User: The surface of LolD, the ATP-binding protein of the lipoprotein-releasing system, mixes nonpolar side chains with charges of both signs. How can a minibinder cover the oily patches while accommodating the charged groups beside them?

Target: MEQQQGAEDVPVIYLHEIKRQYLQGEVPLTILDGAKLALWAGQSVALVAPSGSGKSTLLHIAGLLEAPDSGEVYVNGAPTSQLPDIERTQLRRTDIGFVYQSHRLLPEFSALENVMLPQMIRGLKKSESVKRAKEILGYLGLGDRITHRPAELSGGEQQRVAIARAVANAPRVLFADEPTGNLDPHTADHVFQALMQLVKATRVSMLIATHNMELAGRMDRRVSLSDGQVVELE

Starting binder: SWREVRRKASAHLTDPIDLALDEVIIKKLAARPDAVLSDDNYQDFLASDADGDDDNDDLNGILRRISPRRVRRLFQRVERAAHQ

Expert: Burying nonpolar surface is generally favorable, while taking water from a charge is costly unless a polar partner replaces it. Each substitution can shift that balance. All structures and binding outcomes here are computed, with no experimental measurement behind them.

User: The first trial changes the binder's D to Q at position 15, in a loop. What happens?

Expert: Predicted binding is much weaker. D15 only grazes target R104, and Q15 has no lasting partner. The binder shifts: its T14 loses a backbone hydrogen bond to target Y100, and its I17 leaves target P118 and R165. New contacts with target L65 and Y100 apparently do not compensate. The start remains the running best.

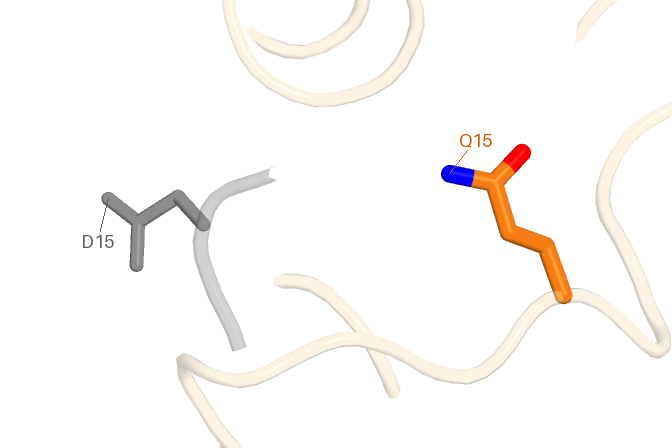
D to Q at position 15, with no target residue near enough to draw; close-ups show old side chains in gray, new ones in orange and target residues in blue. Each close-up shows one of several predicted models, with close polar atoms joined by dashes; a bond that most other predictions lack is treated as absent in the text.

User: What about R to Y at position 65 with I to H at position 66?

Expert: The pair is predicted to destabilize the complex greatly. Binder R65, in helix 4, forms a salt bridge with target E113, and both it and loop residue I66 rest against target F109. The variant cannot be placed reliably, and this trial cannot separate the two effects.

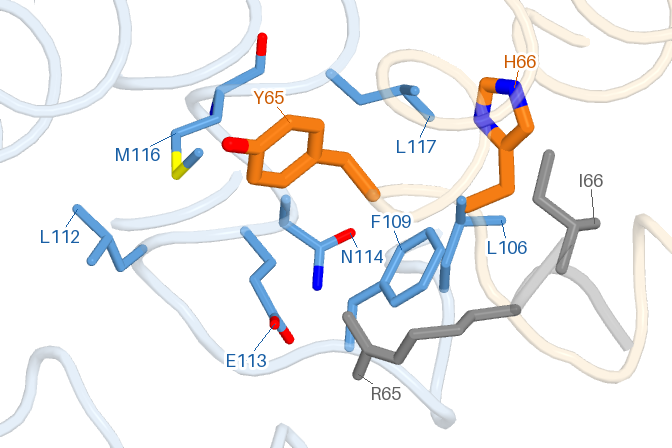
R to Y at position 65 and I to H at position 66, overlaid on the earlier pose near target F109 and E113.

User: And T to E at position 14 with L to I at position 21?

Expert: Predicted binding is essentially unchanged, so neither is kept. In the binder's loop, E14 retains the backbone hydrogen bond to target Y100 but gives up threonine's contacts with target H60 and R104. In helix 2, I21 only brushes target I121, which leucine sits against.

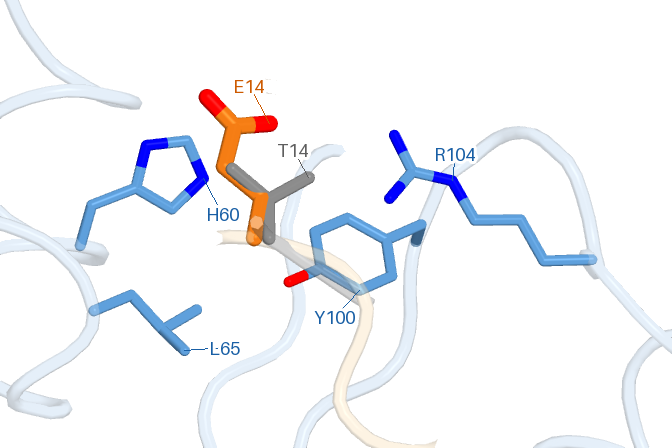
T to E at position 14, with target H60, L65, Y100 and R104.

User: What does I to L at position 62 do?

Expert: The modelled interaction gets stronger, and this becomes the running best. In helix 4, isoleucine contacts target F109 and M120, whereas leucine meets E113, L117 and M120. Binder R65 also gains a hydrogen bond to the backbone of target E108. The two side chains are equal in size, so leucine's more distant branch probably fits this surface better.

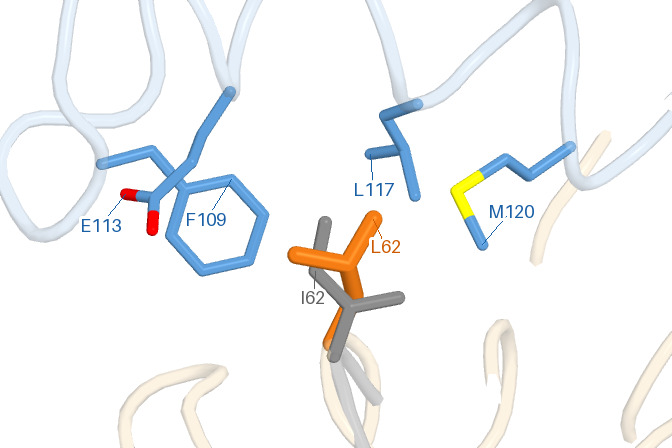
I to L at position 62, among target F109, E113, L117 and M120.

User: On that design, how do L to K at position 19 and S to G at position 67 fare?

Expert: Predicted binding is sharply reduced. Binder L19, in helix 2, lies against target R92; lysine adds contact with target L65 but brings a positive charge near that arginine. G67 preserves the loop's backbone hydrogen bond to target E108, while binder L62 loses target E113. Repulsion, a looser loop or both could be responsible.

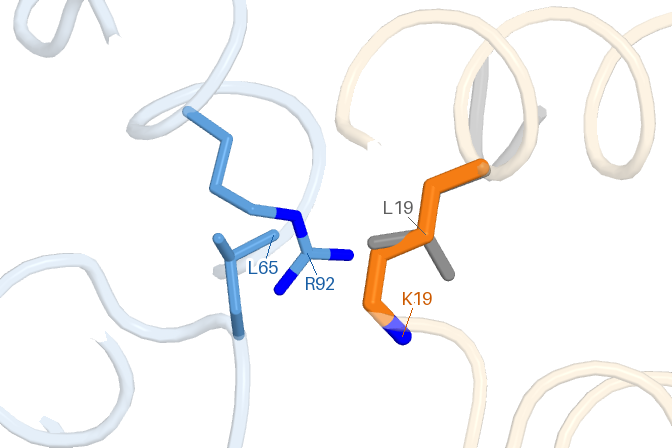
L to K at position 19, beside target L65 and R92.

User: What about S to F at position 67 alone?

Expert: The modelled interaction gets much weaker. The backbone hydrogen bond to target E108 disappears, phenylalanine finds no stable contact, and binder R70 leaves target L106. The bulky ring may rearrange the loop, at a cost that new contacts, including a salt bridge from binder R69 to target E108, do not repay.

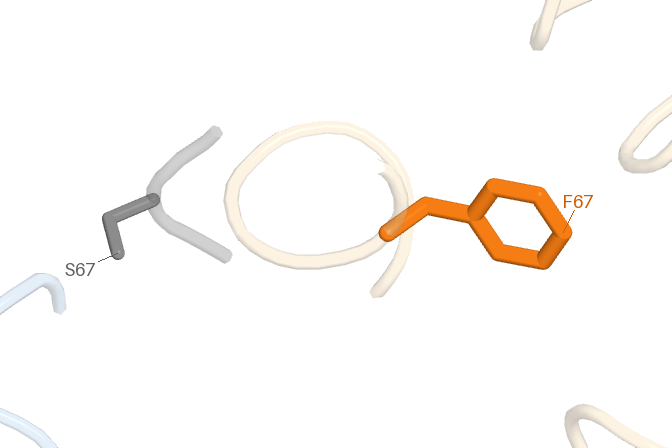
S to F at position 67, with no target residue near enough to draw.

User: How about R to K at position 6 with T to Q at position 14?

Expert: Predicted binding stays about level, and neither carries forward. In helix 1, R6 skims target D85 and I86; K6 hydrogen-bonds to target T89 but approaches the positive R92. Binder Q14 keeps the backbone bond to target Y100 and adds contacts with H60 and R104. Gains and repulsion may offset each other.

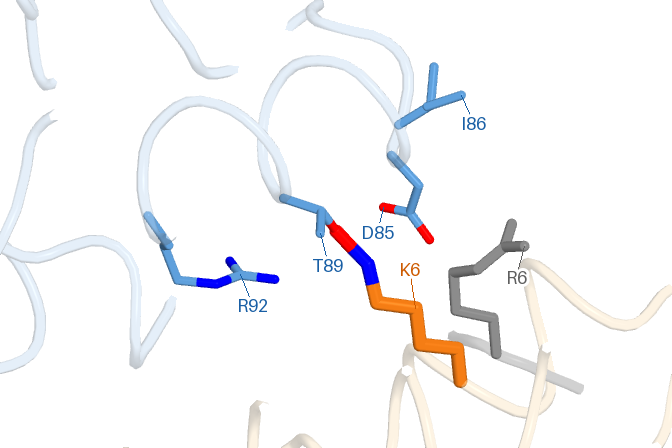
R to K at position 6, with target D85, I86, T89 and R92.

User: What follows from I to Q at position 66?

Expert: This substitution is predicted to destabilize the complex severely. Isoleucine offers target F109 a nonpolar surface, and with glutamine no dependable binding arrangement emerges. That suggests a polar amide is a poor replacement against the aromatic ring.

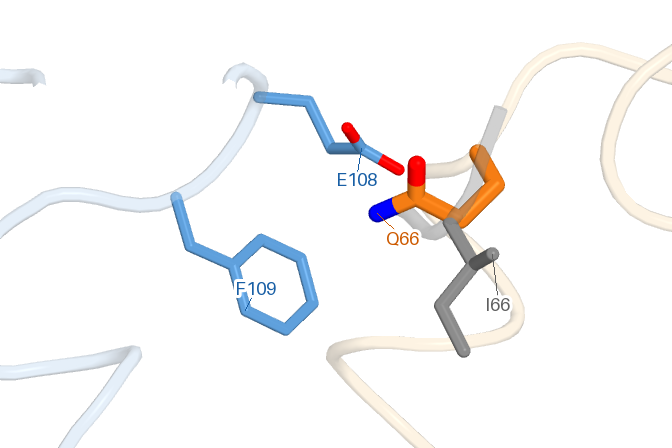
I to Q at position 66, overlaid on the earlier pose beside target E108 and F109.

User: And R to H at position 65?

Expert: Predicted binding is far weaker. Although close to the target's positive R149, arginine bonds to the backbone of target E108, lies along F109 and pairs with E113. Histidine only grazes E108 and F109. Shorter and mostly neutral, it probably lacks both the reach and the charge needed, despite contacts gained by binder D58 and L62.

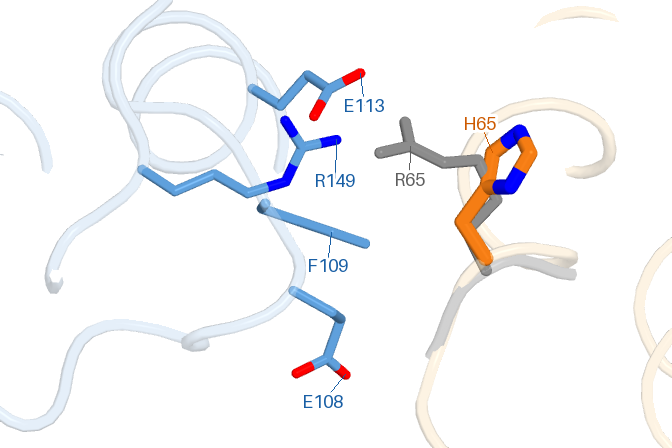
R to H at position 65, with target E108, F109, E113 and R149.

User: What does T to L at position 14 give?

Expert: Predicted binding is about the same, so T14 stays. Both residues hydrogen-bond to target Y100 through the backbone. An interaction that needs no particular side chain would explain why E, Q and L all appear tolerated here.

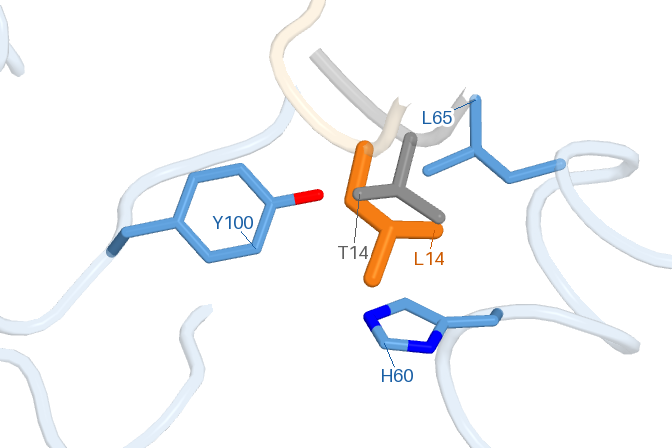
T to L at position 14, near target H60, L65 and Y100.

User: And E to T at position 23, in helix 2?

Expert: The modelled interaction is effectively unchanged, and the running best stands. Glutamate leans on target T89, which threonine scarcely reaches, so that contact alone seems to contribute little.

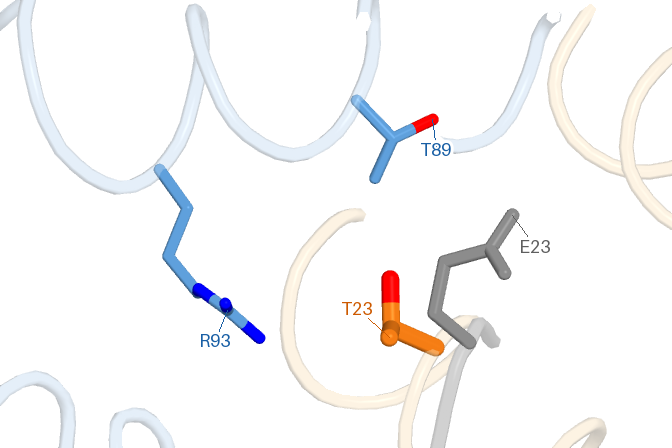
E to T at position 23, with target T89 and R93.

User: What happens with R to D at position 3 and E to D at position 23?

Expert: Predicted binding is improved, and both join L62 in the running best. In helix 1, R3 hardly meets target D85. D3 nestles against target P84 and D85 and hydrogen-bonds to the backbone of D85 and I86, despite D85's like charge. Aspartate often suits the exposed backbone amides at the start of a helix, as it may here. Binder D23 keeps target T89 and adds a salt bridge to R93. Either substitution, or both, could supply the gain.

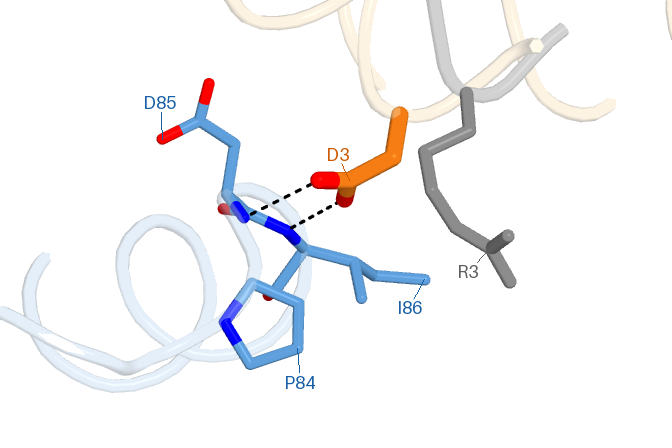
R to D at position 3, beside target P84, D85 and I86.

User: From there, what about R to W at position 65?

Expert: Predicted binding is greatly reduced. Tryptophan makes only glancing contact with target E108 and F109, losing arginine's hydrogen bond and its salt bridge to E113. Binder D3 also loses contacts with target P84 and D85. As with histidine, a ring seems unable to replace a long, charged side chain.

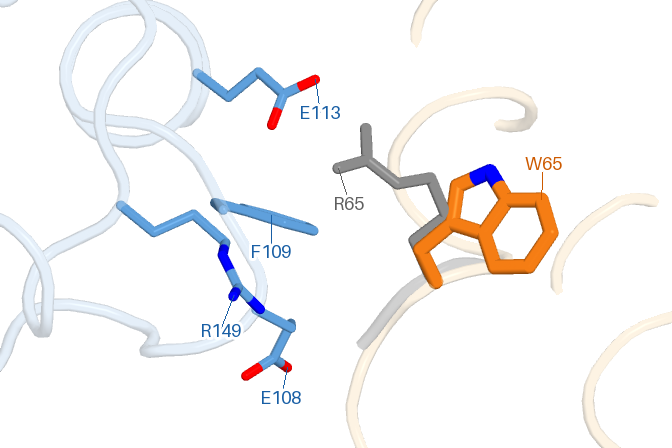
R to W at position 65, with target E108, F109, E113 and R149.

User: How does R to L at position 77, in helix 5, fare?

Expert: It is predicted to stabilize the complex and enters the running best. Neither residue contacts the target consistently, so the contacts do not explain the result.

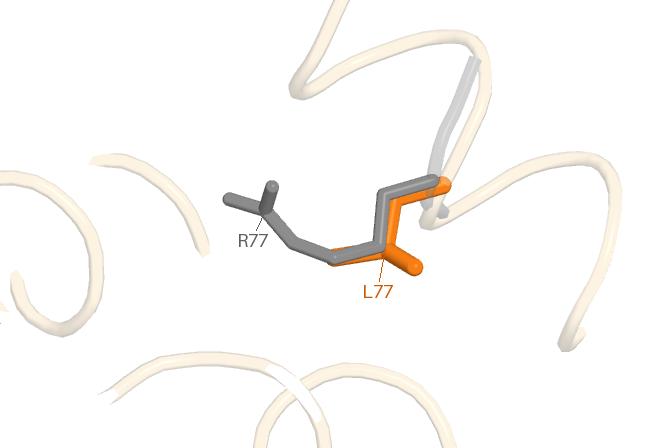
R to L at position 77, with no target residue near enough to draw.

User: And L to Q at position 19?

Expert: The modelled interaction gets far weaker. Glutamine replaces leucine's packing against target R92 with a hydrogen bond. Binder D15 and P16 gain contacts, but D3 slips from target P84 and D85. Together with the lysine trial, this suggests that position 19 is better served by nonpolar surface.

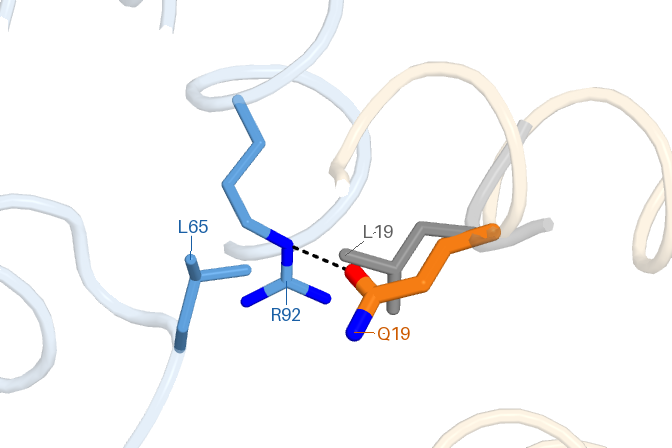
L to Q at position 19, near target L65 and R92.

User: What does I to H at position 66 do on its own?

Expert: Predicted binding is much weaker. Where isoleucine sits against target F109, the histidine variant yields no trustworthy placement, even with binder R65 intact. Like glutamine, histidine may be too polar or poorly shaped for this spot.

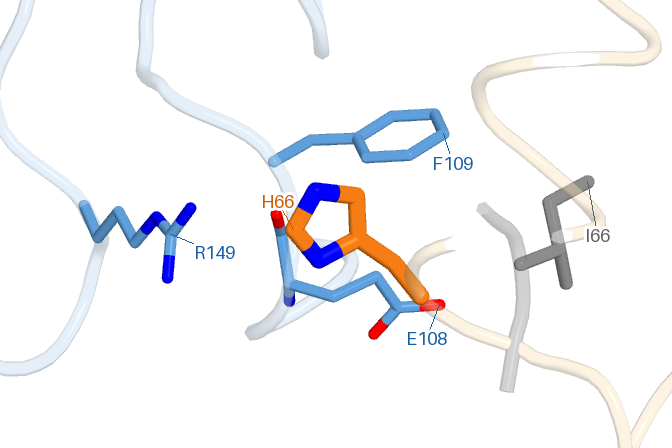
I to H at position 66, overlaid on the earlier pose near target E108, F109 and R149.

User: What about P to F at position 16, in helix 2?

Expert: Predicted binding is roughly unchanged, so proline stays. P16 rests on target Y100. Phenylalanine reaches target L65, R92, I96 and F98 and makes a backbone hydrogen bond to Y100, while binder I17 gains target P118. Losing proline's rigidity might cancel the benefit of this broader contact.

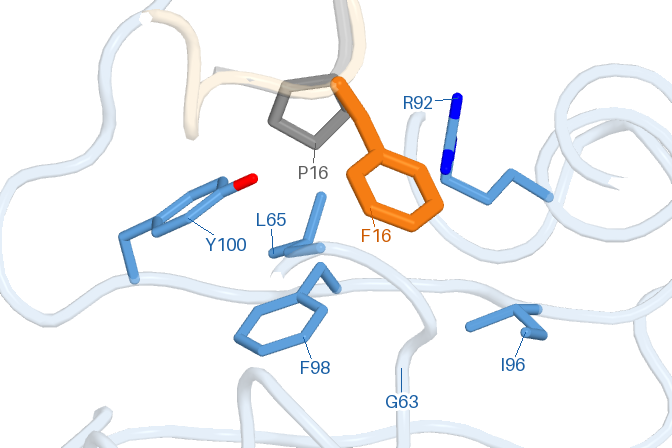
P to F at position 16, among target L65, R92, I96, F98 and Y100.

User: Which design is best overall?

Expert: It combines R to D at position 3, E to D at position 23, I to L at position 62 and R to L at position 77. Its predicted binding is much stronger than the start's, and its interface is modelled with confidence.

Its sequence: SWDEVRRKASAHLTDPIDLALDDVIIKKLAARPDAVLSDDNYQDFLASDADGDDDNDDLNGLLRRISPRRVRRLFQLVERAAHQ

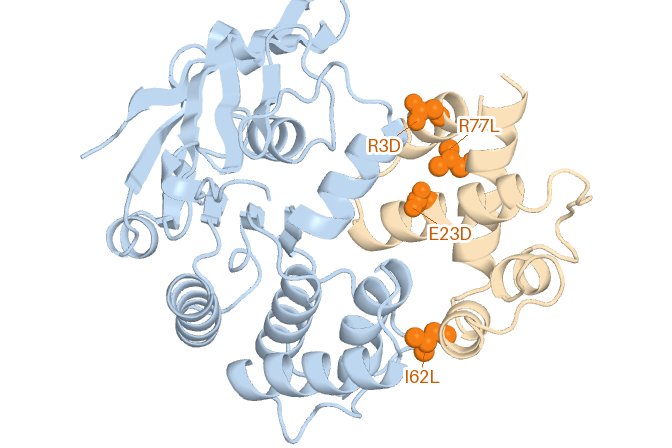
The whole final complex, with the target pale blue, the binder pale orange and side chains that differ from the start as orange spheres.

User: So what does this target want from a binder?

Expert: The predictions favor a nonpolar core with well-placed polar partners. Binder L62 fits against target F109, L117 and M120, I66 covers target F109, and L19 lies along target R92. Binder I17, A20, V24 and L59 add nonpolar contact, though no trial varies them.

Among polar residues, they favor binder R65 pairing with target E113, and the combination of D3 at the backbone of target D85 and I86 with D23 beside target R93. Binder D15 and S67 appear to support the loops that bond to target Y100 and E108. Positions 14 and 16 tolerate the replacements tried, and L77 is favored without an evident contact.

They argue against rings at binder position 65, polar replacements at 19 or 66, glutamine at 15 and a bulky aromatic side chain at 67.